Side-chain swaps in a nanobody against a bacterial oxidoreductase domain

The target is a bacterial protein containing an oxidoreductase C-terminal domain, and the sequence used may cover just one domain.

Target sequence: MPWQWSDQYDLKLQMAGIKNECDRTVLRGAPSSQRFCIFHLKEDRLHCVEAINSPQEFASGKQFIAAGARIDVERLGNPAVPLNDAIA

The binder is a 125-residue nanobody, numbered sequentially rather than by an antibody scheme.

Starting nanobody: QVQLVESGGGSVQAGGSLRLSCAASGQNFSILIMGWFRQAPGKEREGVAALRPGSGRTYYADSVKGRFTVSLDNAKNTVYLQMNSLKPEDTALYYCAALVLERPSRDRPSLETYWGQGTQVTVSA

This is the structural model for those sequences.
Amino acid sequence: MPWQWSDQYDLKLQMAGIKNECDRTVLRGAPSSQRFCIFHLKEDRLHCVEAINSPQEFASGKQFIAAGARIDVERLGNPAVPLNDAIA
Amino acid sequence: QVQLVESGGGSVQAGGSLRLSCAASGQNFSILIMGWFRQAPGKEREGVAALRPGSGRTYYADSVKGRFTVSLDNAKNTVYLQMNSLKPEDTALYYCAALVLERPSRDRPSLETYWGQGTQVTVSA
């Protein structure tokens, strides 16, 4: 997948994890800004992060996936809340 | 779901022109980037040209700059590739692709890449 949309297109797409069988999806950020993340969860745990031009949020998402952290979905979707505060 | 349908491929002599079209259809999606890739037999698929609808920015492989032009009709969600001064080395299966943000339901945003079936371009010497 990374070869399809390279940095040469001014669009840094970063993806980690697996979207299959997730039961909830949370958008953080505004897609019109071309800087946002989509988080895919199963049973309040993060299973996948898809990031557009958001490398710090992508790195946090990978850490949340690896740790199996329980996520507060309302905080995760609120850009005014620091991302680390979305861990329940 | 988004569908991409290509048209406009064919055979042409070197120096000729062809115009490819790719129409995107579906519900509740927006296109982040849309463009063209090609794959010649025995070679890896490569990016040819792309356009970001929001900014209008265009991107071209060095091998096609000055000869190919990508454009978009936003009203029709259709990207075009005008191919001029074609060379035998442009012979390939050309694929349309789009990275979209789709929302099949309000609570289910997802980033997806869709591909067309491909359209053959053959350039004879």

The site combines an N-terminal stretch of the target (W3, W5, Y9, D10, L11) with a largely hydrophobic strand surface (F36, I38, I52) and nearby P31 and Q34. All complex structures are predicted, and effects on binding are computed from them, not measured. Each candidate is made from and compared with the incumbent, the best design so far. Swaps always refer to nanobody residues.

1. R108K in CDR3 leaves predicted affinity about the same. The arginine hydrogen-bonds to the backbone of target C22 and lies against D23, whereas lysine only grazes that region. These contacts appear dispensable, and the starting design remains the incumbent.

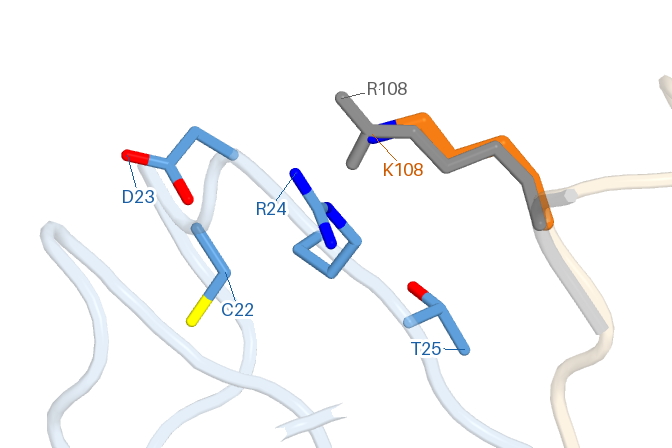
R108K beside target C22, D23, R24 and T25, with the old side chain gray, the new one orange and target residues blue. In every panel, a dashed line is a polar contact in that particular model; the description keeps to bonds found in a majority of the models.

2. R52D and R57N, both in CDR2, are predicted to weaken binding. D52 keeps the hydrogen bond to target Q34 but loses the arginine's contacts with D10 and L11, and N57 gives up the salt bridge to D10. Removing two positive charges and adding a negative one near this aspartate is a plausible cause, though the swaps are not separated.

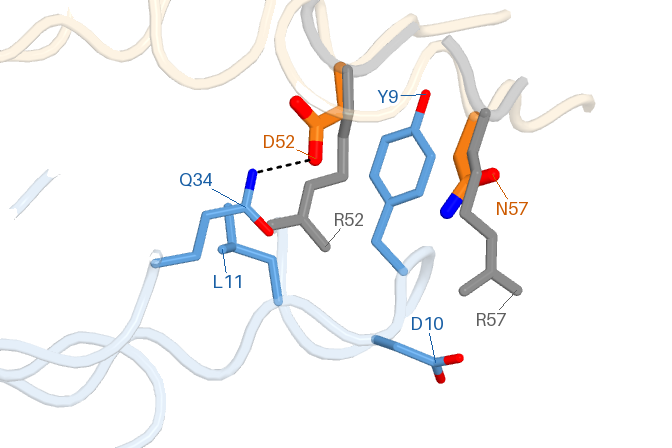
R52D and R57N with target Y9, D10, L11 and Q34.

3. Y59F in CDR2 makes little difference to the score. Without its hydroxyl, the residue loses a hydrogen bond to the backbone of target Y9, but the ring still rests against Y9 and now meets Q8 in place of D10. The ring seems to matter more than the hydroxyl. The incumbent stays.

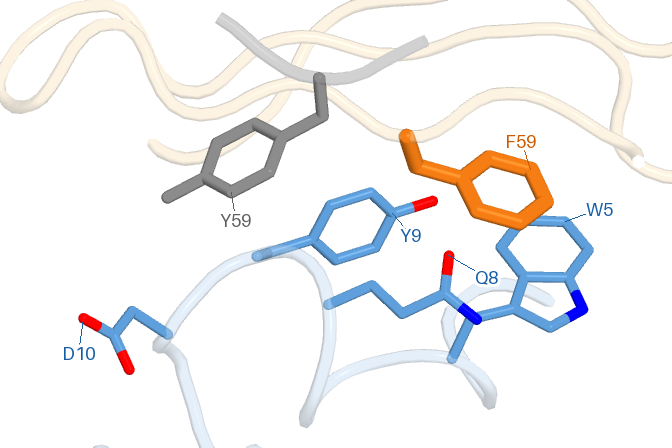
Y59F with target W5, Q8, Y9 and D10.

4. With L111P in CDR3, predicted affinity falls. The leucine covers target F36, I38, E50 and I52, and its backbone hydrogen-bonds to K19 and E50. Proline retains only contact with E50. Its short ring and missing amide hydrogen probably suit neither role, and the swap is dropped.

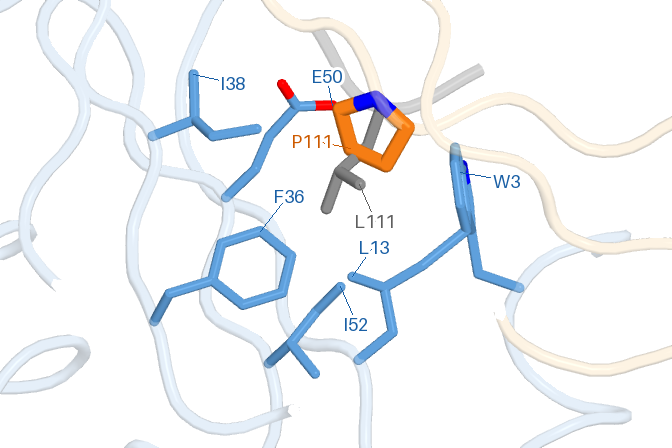
L111P with target W3, L13, F36, I38, E50 and I52.

5. Y59F combined with L101Q in CDR3 is inferior by the score. F59 behaves as before. Q101 keeps the leucine's contact with target P31 and adds F36, while nanobody S110 loses its hydrogen bond to target K19. Since Y59F alone is neutral, L101Q is the likelier cause, perhaps because it sets a polar amide against nonpolar rings.

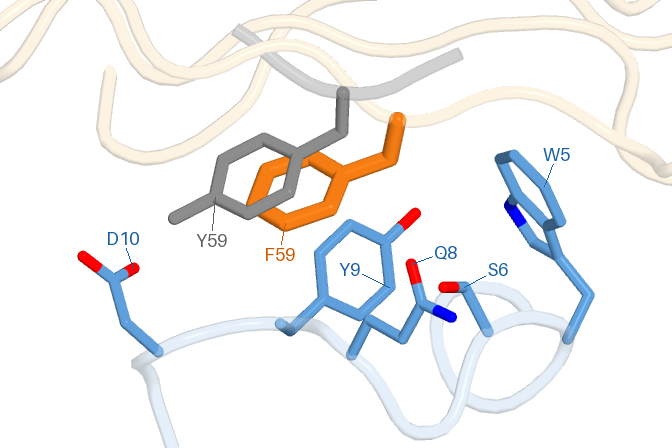
Y59F with target W5, S6, Q8, Y9 and D10.

6. R52N is predicted to improve binding and is carried into a new incumbent. The arginine hydrogen-bonds to target Q34 and the D10 backbone. Asparagine keeps Q34 and bonds to D10 itself, though it leaves L11. Nanobody S55 and Y59 also gain hydrogen bonds to D10. A compact, neutral amide may let CDR2 gather around the aspartate without the repulsion expected from D52.

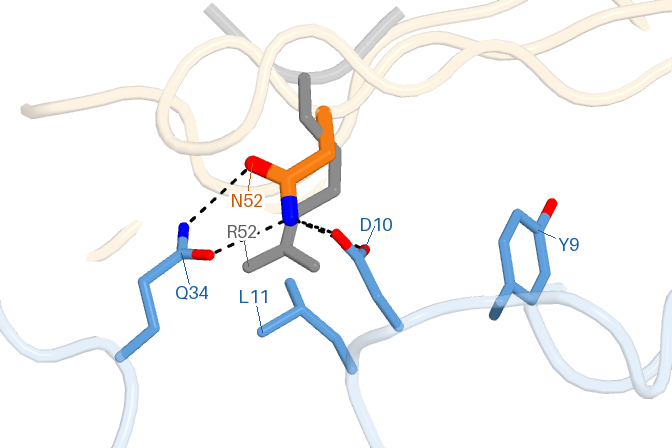
R52N with target Y9, D10, L11 and Q34.

7. L32K in CDR1, N52T, and A98T and L99R in CDR3 are predicted to impair binding severely. K32 stays on target I52 and reaches F36 and the backbone of P31 and S33. T52 bonds to D10 but not Q34, T98 only brushes W3, and R99 keeps L13 but leaves W3. Nanobody P109 and L111 lose target I38 and F36, respectively. Placing charges on hydrophobic surface may be costly, but no single swap can be blamed.

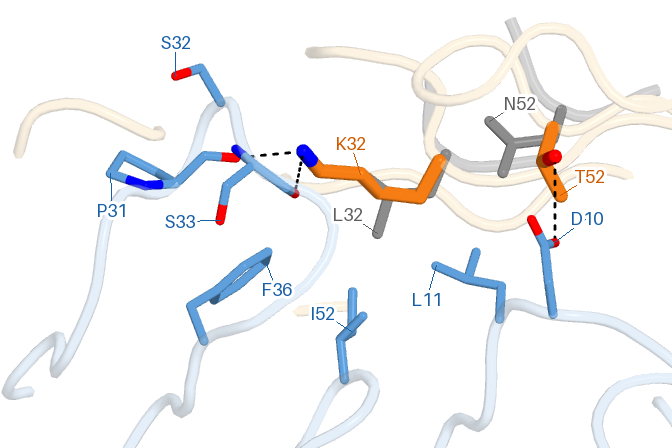
L32K and N52T with target D10, L11, P31, S32, S33, F36 and I52.

8. Predicted affinity falls with L99F and T113E in CDR3. F99 keeps target W3 and L13 and adds I52, while E113 loosens the threonine's contact with W3. Nanobody L32, P109 and S110 lose their contacts with target I52, I38 and K19, respectively, suggesting that the larger ring may displace its neighbors.

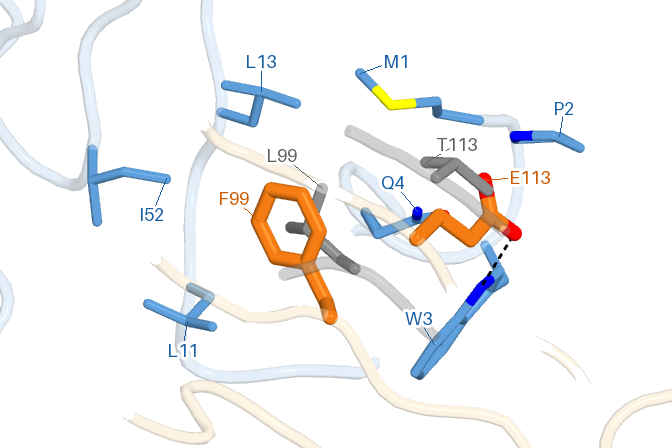
L99F and T113E with target M1, P2, W3, Q4, L11, L13 and I52.

9. L32F with Y59V is predicted to weaken binding. F32 trades target I52 for L11, P31, Q34 and F36. V59 loses the tyrosine's contact with target Y9 and its hydrogen bonds to D10, and nanobody I33 and A50 also come away from Y9. Losing the ring at 59 may loosen this whole corner, although L32F could contribute.

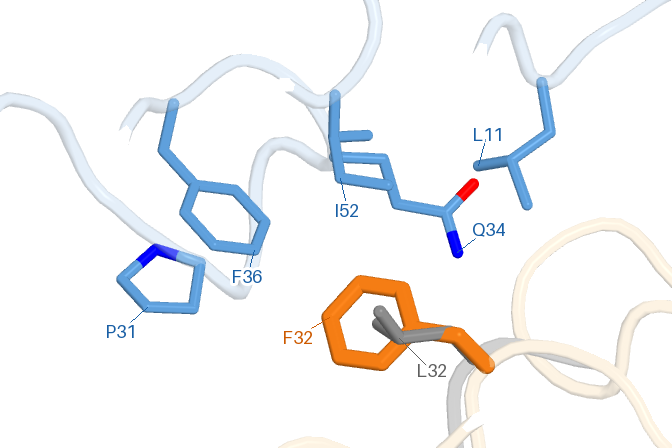
L32F with target L11, P31, Q34, F36 and I52.

10. I33E in CDR1, together with L99K, S110A and T113D in CDR3, is far inferior by the score. E33 leaves target Y9 and brings a negative charge close to D10. K99 loses L13, A110 cannot make the serine's hydrogen bond to K19, and D113 hardly reaches W3. Repulsion and lost hydrophobic contact probably combine, in unknown proportions.

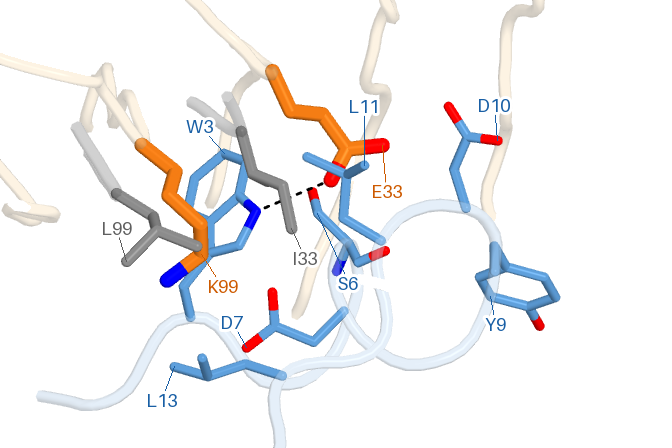
I33E and L99K with target W3, S6, D7, Y9, D10, L11 and L13.

11. Y59F with S110R leaves predicted binding essentially unchanged, so neither is kept. F59 gives up hydrogen bonds to target D10 but lies against W5, Q8 and Y9. R110 only skims I38, and both it and nanobody L111 lose their bonds to target K19. These polar contacts seem expendable or readily offset.

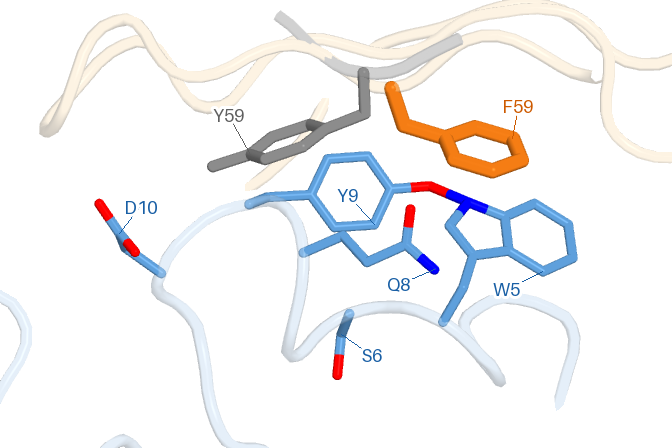
Y59F with target W5, S6, Q8, Y9 and D10.

12. L99F alone is predicted to impair binding. The side chain moves from target W3 and L13 to W5 and L11. Nanobody L32 shifts off target I52 toward L11, Q34 and F36, while N52 and S110 lose hydrogen bonds to target D10 and K19. In this incumbent, the ring apparently fits only by rearranging its surroundings.

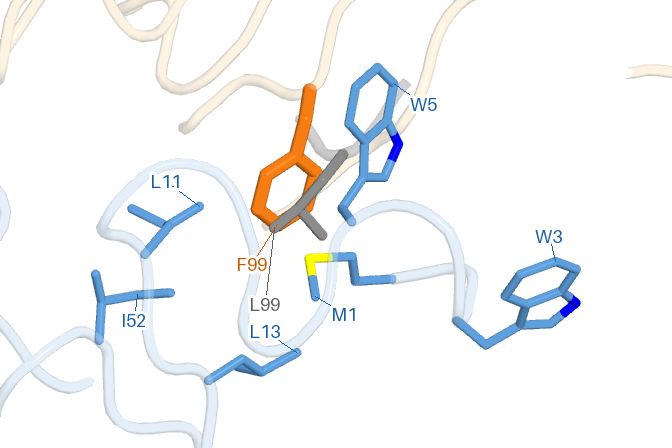
L99F with target M1, W3, W5, L11, L13 and I52.

13. Predicted affinity rises with L99F, L101F, P109V and T113E, all in CDR3, and this candidate becomes the incumbent. F101 extends from target P31 across L27, F36 and I38. V109 keeps I38, adds L27 and hydrogen-bonds through its backbone to T25, as nanobody D107 now does too. F99 makes only faint contacts, and E113 stays on W3. Candidate 8 carries just the other two swaps, so the gain points to L101F and P109V as a pair. The ring probably covers the hydrophobic strands better, while replacing proline frees an amide to pair with the strand edge.

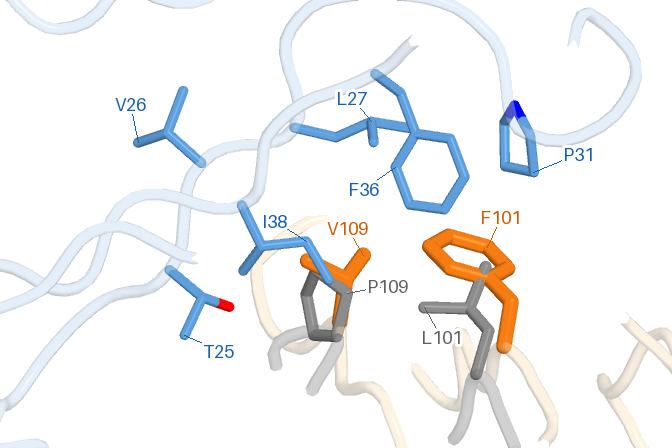
P109V and L101F with target T25, V26, L27, P31, F36 and I38.

14. S30I in CDR1 and P53A in CDR2 are predicted to strengthen binding, and both are carried forward. Neither original residue contacts the target steadily. I30 just grazes target P31 and S32, A53 grazes Q34, and nanobody F99 gains contact with target L11. These small changes do not clearly explain the gain.

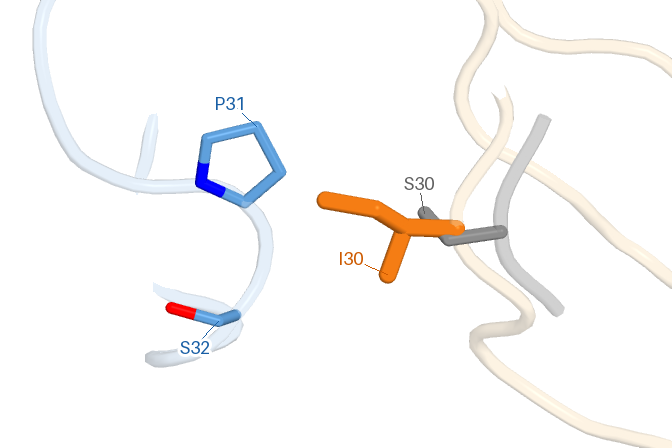
S30I with target P31 and S32.

15. R57K, F99L, D107Y and E113I together are inferior by the score. K57 still touches target D10 but forms no salt bridge. Y107 loses the aspartate's salt bridge to target R24 and the backbone bonds to T25. L99 exchanges W5 for W3, and I113 keeps P2 and W3. The lost polar contacts are a reasonable explanation, though none is isolated.

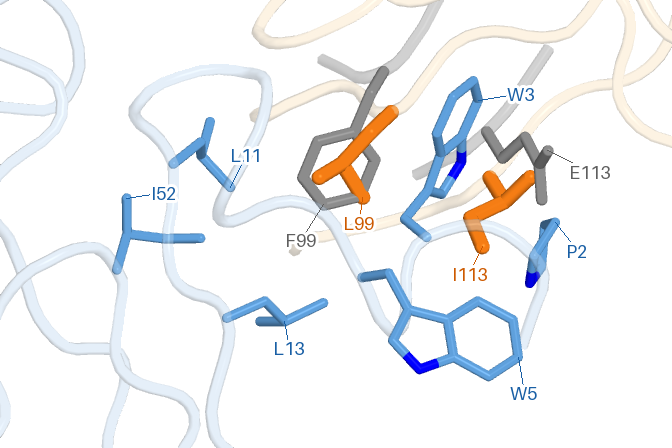
F99L and E113I with target P2, W3, W5, L11, L13 and I52.

16. I33V, A98S, F101L and D107Q are predicted to impair binding. V33 and S98 contact the same target residues as their predecessors. L101 keeps target P31 and F36 but falls short of L27 and I38. Q107 preserves the backbone bonds to T25 but cannot form a salt bridge with R24. Reduced coverage and the lost charge pair may both contribute.

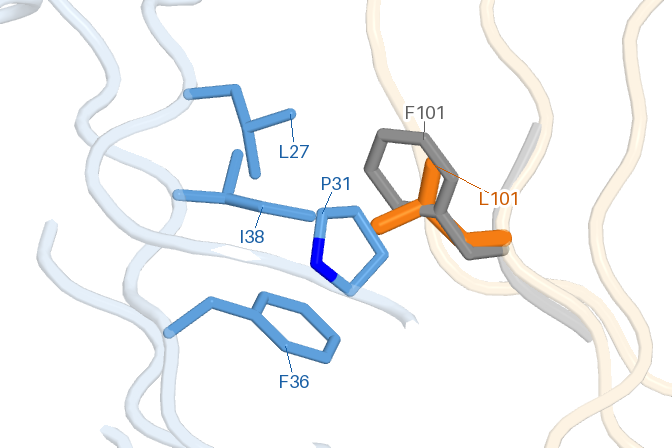
F101L with target L27, P31, F36 and I38.

The best design is candidate 14, carrying S30I, R52N, P53A, L99F, L101F, P109V and T113E. It is far superior to the start by the score, and its interface is modelled with confidence.

Final nanobody: QVQLVESGGGSVQAGGSLRLSCAASGQNFIILIMGWFRQAPGKEREGVAALNAGSGRTYYADSVKGRFTVSLDNAKNTVYLQMNSLKPEDTALYYCAAFVFERPSRDRVSLEEYWGQGTQVTVSA

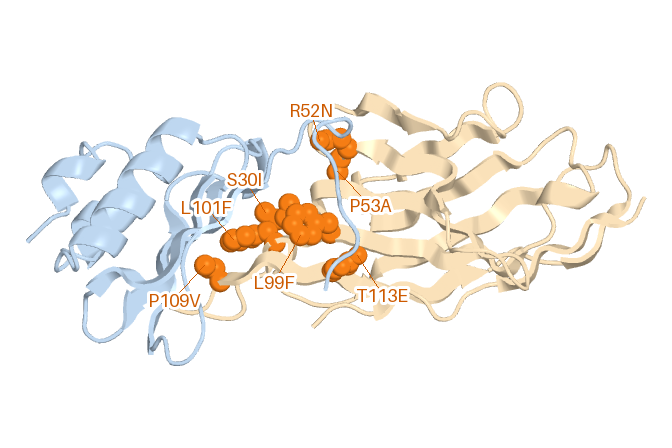
The final complex, with the target pale blue, the nanobody pale orange and side chains that differ from the start as orange spheres.

The predictions favor hydrophobic coverage of two target patches. On the strand surface, nanobody F101, V109 and L111 together cover target L27, P31, F36, I38 and I52. On the N-terminal stretch, nanobody L32, I33 and residue 99 supply nonpolar contact with target W5, Y9 and L11, supported by an aromatic ring at 59. Phenylalanine at 99 is unfavorable alone and appears in an improving candidate only with other CDR3 swaps.

Around these patches, the predictions favor a neutral amide at 52 near target D10 and Q34, and backbone bonds from 107 and 109 to target T25. Salt bridges from nanobody R57 to target D10 and from D107 to target R24 appear worth keeping, although neither is tested alone. Positions 108 and 110 look more tolerant. The predictions disfavor proline at 111 and, on evidence from combined swaps, charges at 32, 33 or 99, glutamine at 101, a small side chain at 59 and acidic residues beside target D10.